# Side-chain changes in a minibinder against ribosomal protein uL23

The target was uL23, a protein of the large ribosomal subunit. Its binding site combined helices, strands and loops, with aromatic and aliphatic side chains lying beside several arginines.

Target sequence: MPTTYTVIRRPLITERALTVKETENTLVFEVAGKATKTEVKQAVEALFKVKVSTVRTANYAGKERRRGRFVGYRPDWKKAYVRLAPGEKMPEYVNSL

The binder was a 63-residue minibinder that met this site with two helices.

Starting sequence: HLSKKERRMLRILIALYKFFFLMVKALVKEYEENGLSDEEFIEDLSDIIRNYKEEVREVIENQ

Predicted structure:
Amino acid sequence: MPTTYTVIRRPLITERALTVKETENTLVFEVAGKATKTEVKQAVEALFKVKVSTVRTANYAGKERRRGRFVGYRPDWKKAYVRLAPGEKMPEYVNSL
Amino acid sequence: HLSKKERRMLRILIALYKFFFLMVKALVKEYEENGLSDEEFIEDLSDIIRNYKEEVREVIENQ
């Protein structure tokens, strides 16, 4: 059973993400690298109780990351653009933005 | 009195809190209703918390 919290990892809240939210009724997330568009759609619909019309994805290579004297390594990840169906309310988490 | 940068960071942190709160609520509901094992619940909760920490760190470091 696909679960929402293993497919969707975090919201992206960049200037570009805010623009697509306002102009295209679209939310942007980091999702698991192996997640399919269908899995992303199902996860978003379940988590936020909304209908999704379209999911677009793009793959990104992971990067080495340094934080003080610690070095971390990030796996590859996927960005998902999730357009809500017409008439759907935006999820509560974007209300503060 | 917060600066413009501090107000923006606060708004982003509030949005992250709301998002991850919903993820925890969904996990708790599945644990209570659908028979996730204790181990599965702890593992999934740990993942959610790790992602939240990483996102908060990114917001702080990039402001």

All structures and binding effects described here came from computation rather than measurement. Each trial modified the working design, meaning the best variant up to that point, and was compared with it.

## Trial 1: E58D

With E58D applied, predicted binding was maintained. On binder helix 2, E58 formed salt bridges with target R65 and R74. The shorter aspartate kept R65 and exchanged R74 for R67, suggesting that this basic patch could accommodate either acid. The working design kept E58.

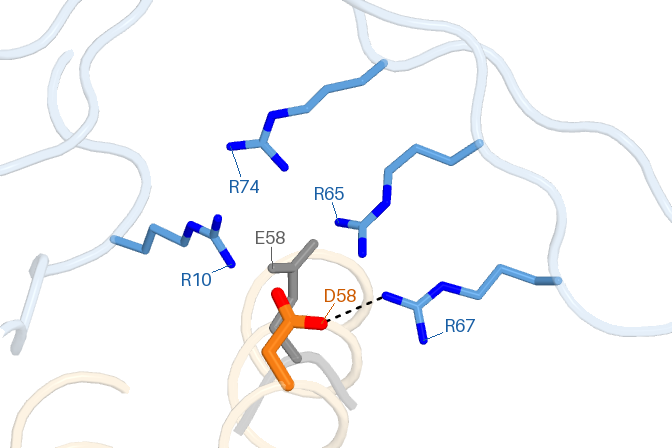
E58D is shown with the old side chain in gray, the new one in orange, and target R10, R65, R67 and R74 in blue. The close-ups each come from a single predicted structure, whose polar contacts are dashed; some don't hold up in repeat predictions, and the text doesn't count them.

## Trial 2: M23W

M23W, within the binding face of helix 1, strongly disfavored predicted binding. Methionine had rested against target Y5 and L47, whereas the tryptophan variant could not be placed reliably. Its rigid rings may have been too bulky for a space that suited a flexible chain. M23 stayed.

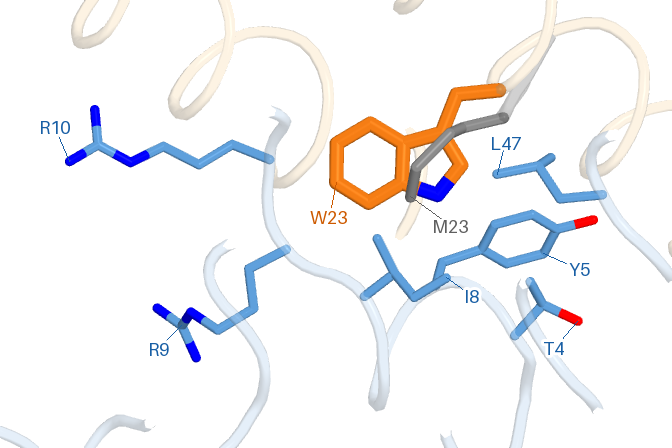
M23W is shown with target Y5, I8, L47 and nearby residues.

## Trial 3: L22V and R57L

With L22V and R57L, the binder was predicted to outperform the working design. On helix 1, valine met target L47 and F48 as leucine had. On helix 2, R57 had lacked a steady partner, and leucine only grazed target R67. This trial alone could not apportion the gain, and both changes were carried forward.

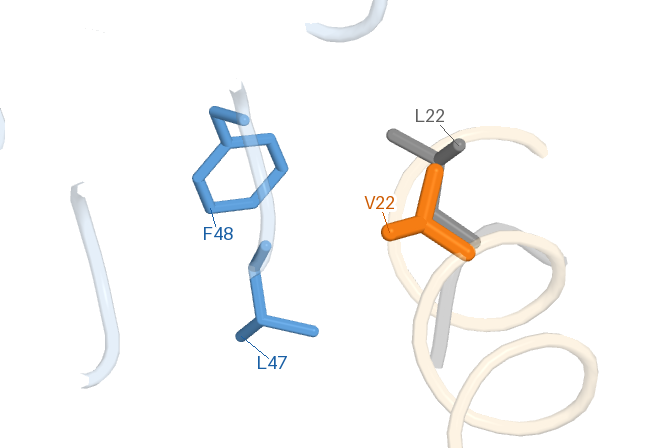
L22V is shown with target L47 and F48.

## Trial 4: Q63N

The Q63N variant was expected to bind about as strongly as the working design. Neither amide made a lasting target contact from the binder's C-terminal loop, so shortening the side chain presumably mattered little. Q63 was retained.

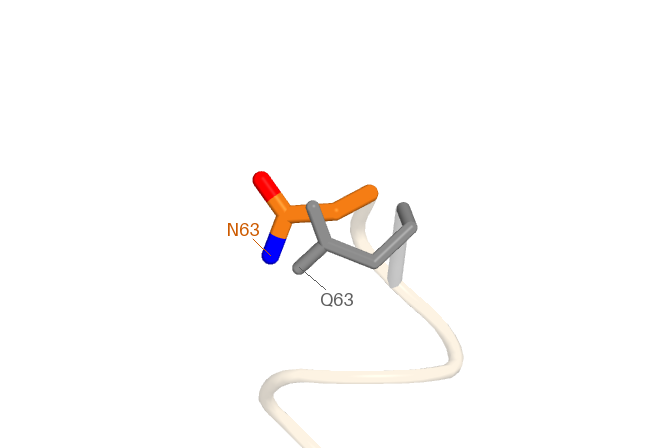
Q63N is shown with no target residue close enough to draw.

## Trial 5: L2M and F21G

The modelled interaction with the L2M and F21G variant was essentially unaffected. Binder position 2, in the opening loop, and position 21, on helix 1, had no stable target contacts before or after. Glycine generally destabilizes helices, but no net cost appeared here. Neither change was kept.

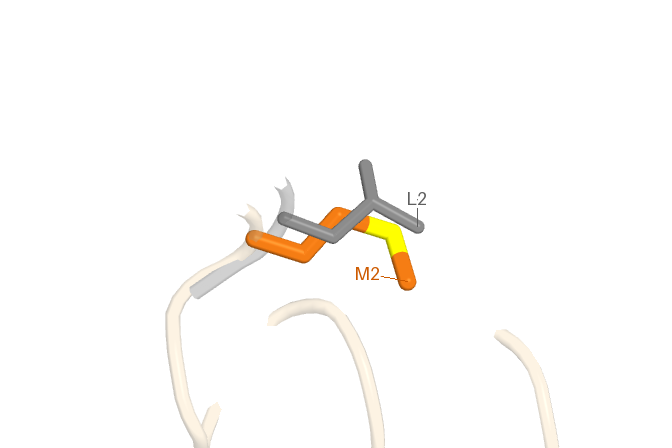
L2M is shown with no target residue within drawing range.

## Trial 6: L57R

In predicted binding, L57R was an improvement over the working design. Leucine had brushed target R67, and the restored arginine put a like charge near that residue, so the contacts did not explain the gain.

R57 was carried forward, leaving L22V as the only difference from the start. This isolated valine as beneficial, perhaps because a compact side chain fitted better against target L47 and F48.

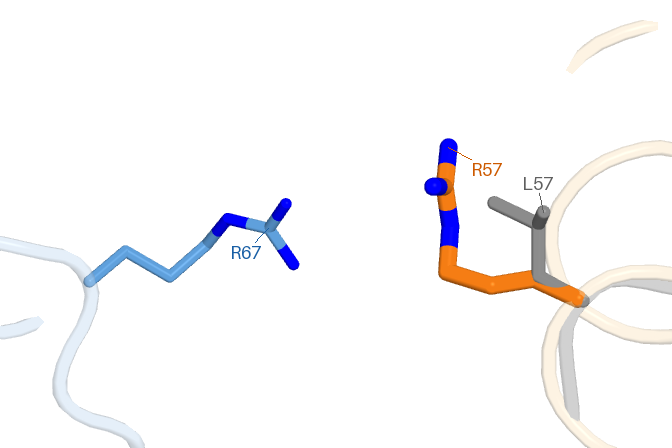
L57R is shown with target R67.

## Trial 7: V22L and A26L

With V22L and A26L applied to helix 1, predicted binding was greatly reduced. Position 22 still met target L47 and F48. A26 had lightly touched target Y5 and L47, while L26 pressed against L47. Binder F19, F20 and M23 gained contacts with target L47, R10 and T4, respectively, but binder E30 lost its packing against Y5.

Enlarging side chains one helical turn apart may have crowded the surface around L47. Since V22L also undid a favorable change, the loss could not be assigned to A26L alone. Both were dropped.

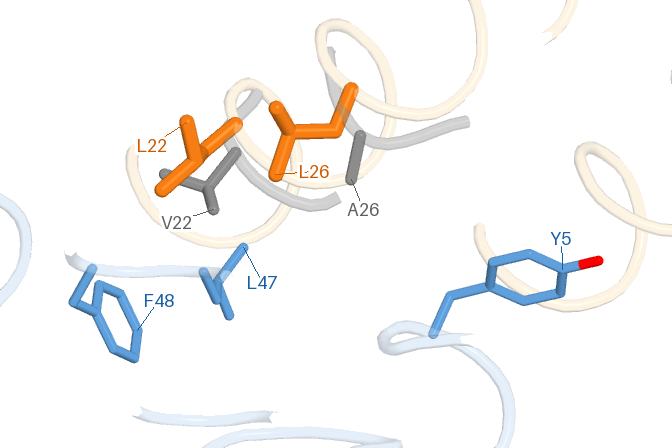
V22L and A26L are shown with target Y5, L47 and F48.

## Trial 8: M23N

M23N, in the binding region of helix 1, strongly disfavored computed binding, and no dependable pose emerged. A short, polar amide probably could not replace methionine's nonpolar contact with target Y5 and L47. Together with M23W, this suggested that both shape and hydrophobicity mattered. M23 was retained.

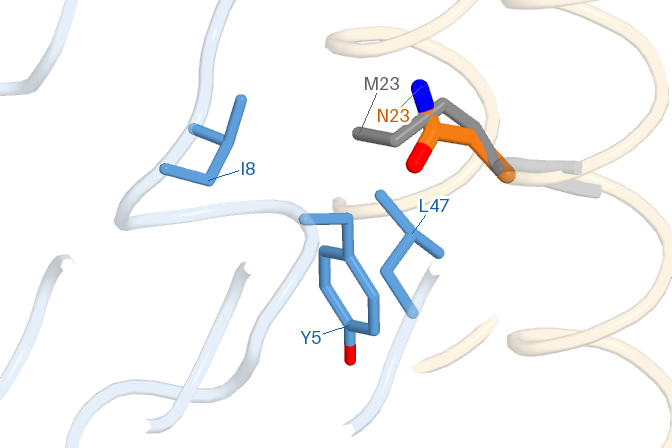
M23N is shown with target Y5, I8 and L47.

## Trial 9: E55S

The E55S binder was predicted to outperform the working design by a wide margin. On helix 2, glutamate had lain against target R10, whereas serine formed a hydrogen bond to it. Binder E54 gained a salt bridge to target R74, and binder E30 and N51 gained packing against T3 and R9, respectively. Binder K18 lost its packing against target E92.

A small polar side chain may have let the helix settle more favorably while still engaging R10. E55S was carried forward.

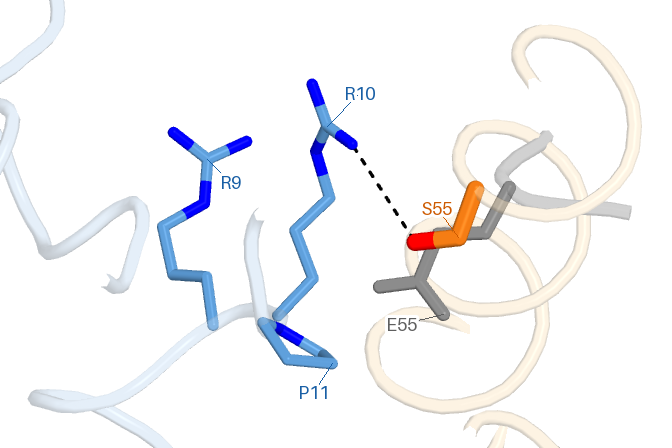
E55S is shown with target R9, R10 and P11.

## Trial 10: A15V

The A15V variant was expected to bind more weakly than the working design. On helix 1, valine kept alanine's contacts with target Y93 and L97 and also reached I13. Binder K18 gained packing and a salt bridge with target E92, but binder L16, E30 and N51 lost contact with I13, T3 and R9, respectively. The added bulk may have shifted a closely seated helix. A15 stayed.

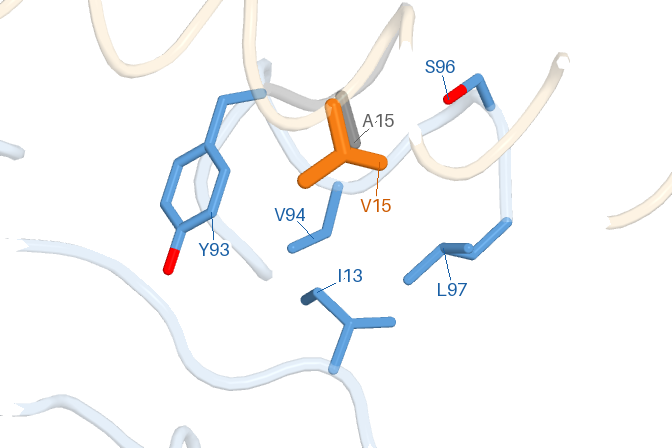
A15V is shown with target I13, Y93, V94, S96 and L97.

## Trial 11: L36W and D44W

The modelled interaction with the L36W and D44W variant suffered. Binder loop position 36 traded a glancing contact with target Y5 for packing against T3. On helix 2, D44 had both hydrogen-bonded to Y5 and rested against it, whereas tryptophan lay against target P2 and T6.

Binder I48 also lost Y5. New contacts from binder K18 and F20 apparently did not compensate for the looser hold on that tyrosine, though neither change was tested alone. Both were discarded.

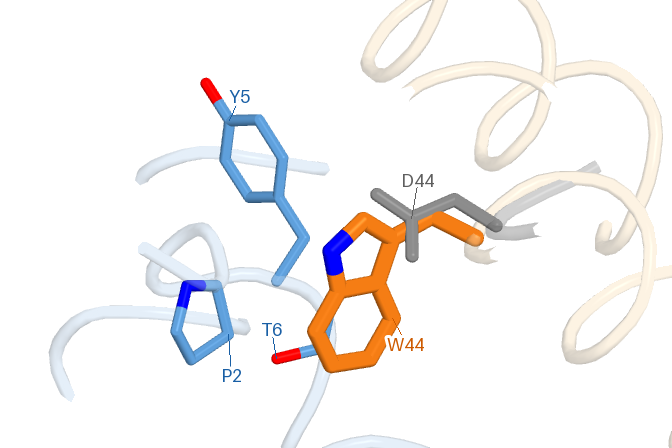
D44W is shown with target P2, Y5 and T6.

## Trial 12: I12K

With I12K applied to helix 1, computed binding held about level. Lysine preserved isoleucine's contact with target I13, presumably through its hydrocarbon stem, and added a salt bridge to target E15. Surface ion pairs often yield little because the charges give up favorable contact with water. I12 was retained.

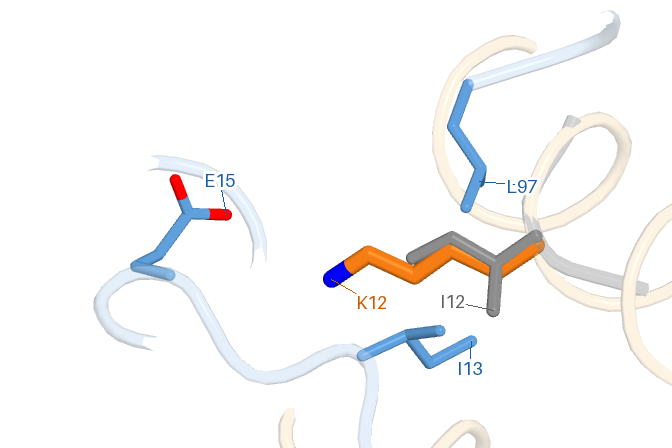
I12K is shown with target I13, E15 and L97.

## Trial 13: V22I and N51D

V22I and N51D, both within the binding region, disfavored predicted binding. Isoleucine kept valine's contacts with target L47 and F48. On helix 2, N51 had touched target R9 and R10, but aspartate kept only R10 despite its complementary charge. Binder A15 lost target Y93, and binder E54 lost its salt bridge to R74.

Extra bulk at position 22 would fit the earlier preference for valine over leucine, but either change could have been responsible. Neither was kept.

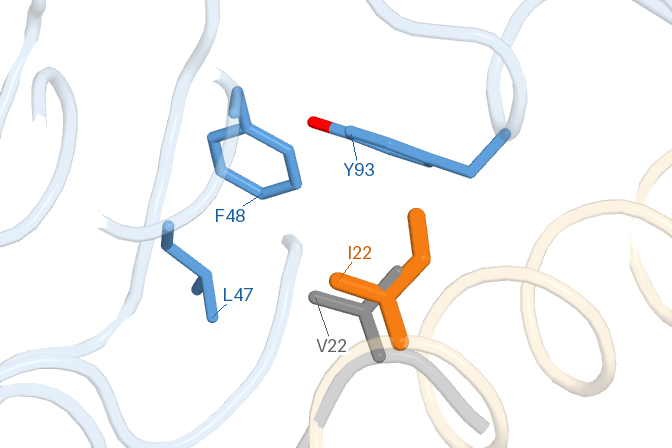
V22I is shown with target L47, F48 and Y93.

## Trial 14: L27E

In predicted binding, L27E was a step backward. On helix 1, leucine's packing against target Y5 gave way to a backbone hydrogen bond with that residue. Binder A26 gained packing against Y5, but binder D44 and I48 lost their contacts with it. The tyrosine ring appeared to prefer a nonpolar neighbor here, and L27 stayed.

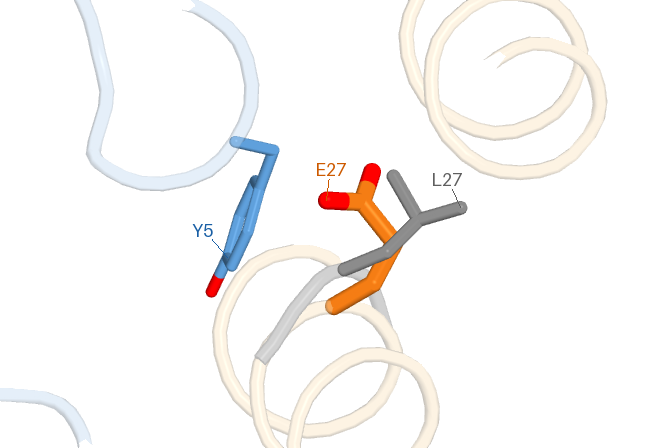
L27E is shown with target Y5.

## Trial 15: S55V

The S55V binder was predicted to fall far short of the working design. Valine touched target R10 but could not reproduce serine's side-chain hydrogen bond. Although binder F20 gained contact with R10, binder R11 lost its backbone hydrogen bond to target S96, and binder A15 and E30 lost Y93 and T3, respectively. Since glutamate had also fared much worse than serine, this position seemed to suit a small, polar residue. S55 was retained.

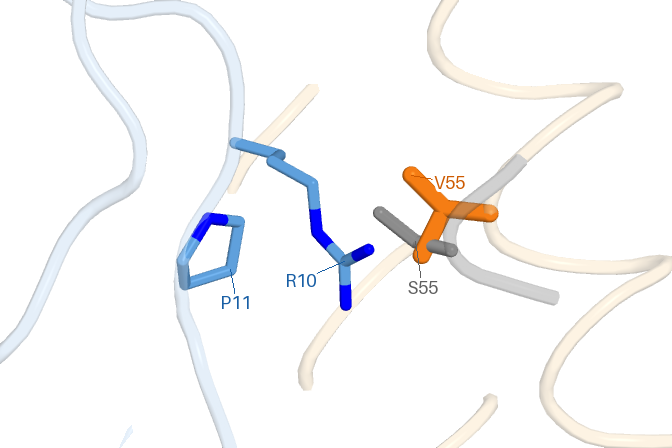
S55V is shown with target R10 and P11.

## Trial 16: E30D

The E30D variant was expected to bind about as strongly as the working design. On helix 1, glutamate had rested against target T3 and Y5. Aspartate kept only Y5 and hydrogen-bonded to it, while binder D44 lost its own hydrogen bond there. The exchange may have roughly balanced out, and E30 stayed.

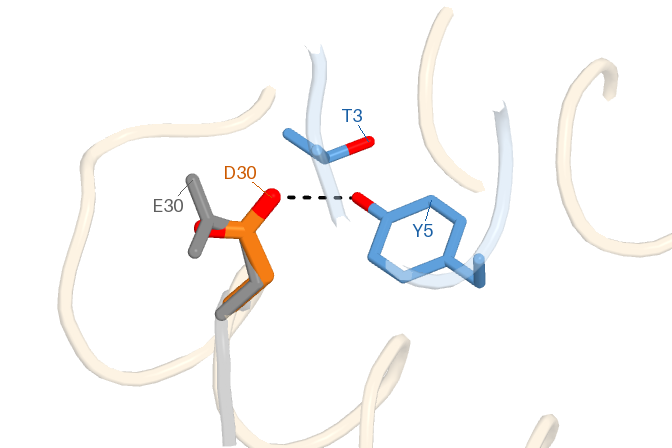
E30D is shown with target T3 and Y5.

## The resulting design and the target's preferences

The best design overall came from trial 9 and differed from the start by L22V and E55S. Its predicted binding was far better, and its interface was modelled with confidence.

Final sequence: HLSKKERRMLRILIALYKFFFVMVKALVKEYEENGLSDEEFIEDLSDIIRNYKESVREVIENQ

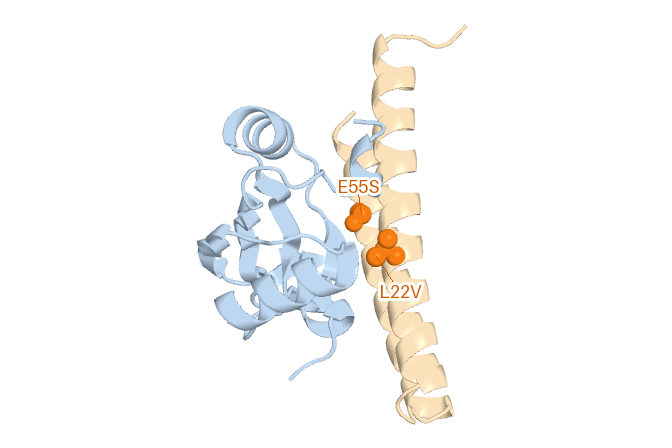
The final complex is shown with the target in pale blue, the binder in pale orange, and the L22V and E55S side chains as orange spheres.

The predictions favored a closely fitted nonpolar face on binder helix 1: small A15 against target Y93 and L97, compact V22 against L47 and F48, and flexible M23 against Y5 and L47. Binder F19 spanned target I8, R10, P11, F29, F48 and Y93, although it was never varied. Around target Y5, the favored arrangement combined the binder's nonpolar L27 and I48 with a hydrogen bond from an acid at position 44 or 30. On helix 2, the predictions favored small, polar S55 facing target R10, with E54 and E58 pairing with target arginines, and arginine over leucine at position 57.

The tested changes at binder positions 2, 12, 21, 30, 58 and 63 made little difference. The predictions argued against bulky or polar replacements for M23, enlarging A15, an acid at position 27, and valine or glutamate at position 55. Added bulk at positions 22, 26, 36 and 44 also looked unfavorable, though for the last three the evidence came only from paired changes.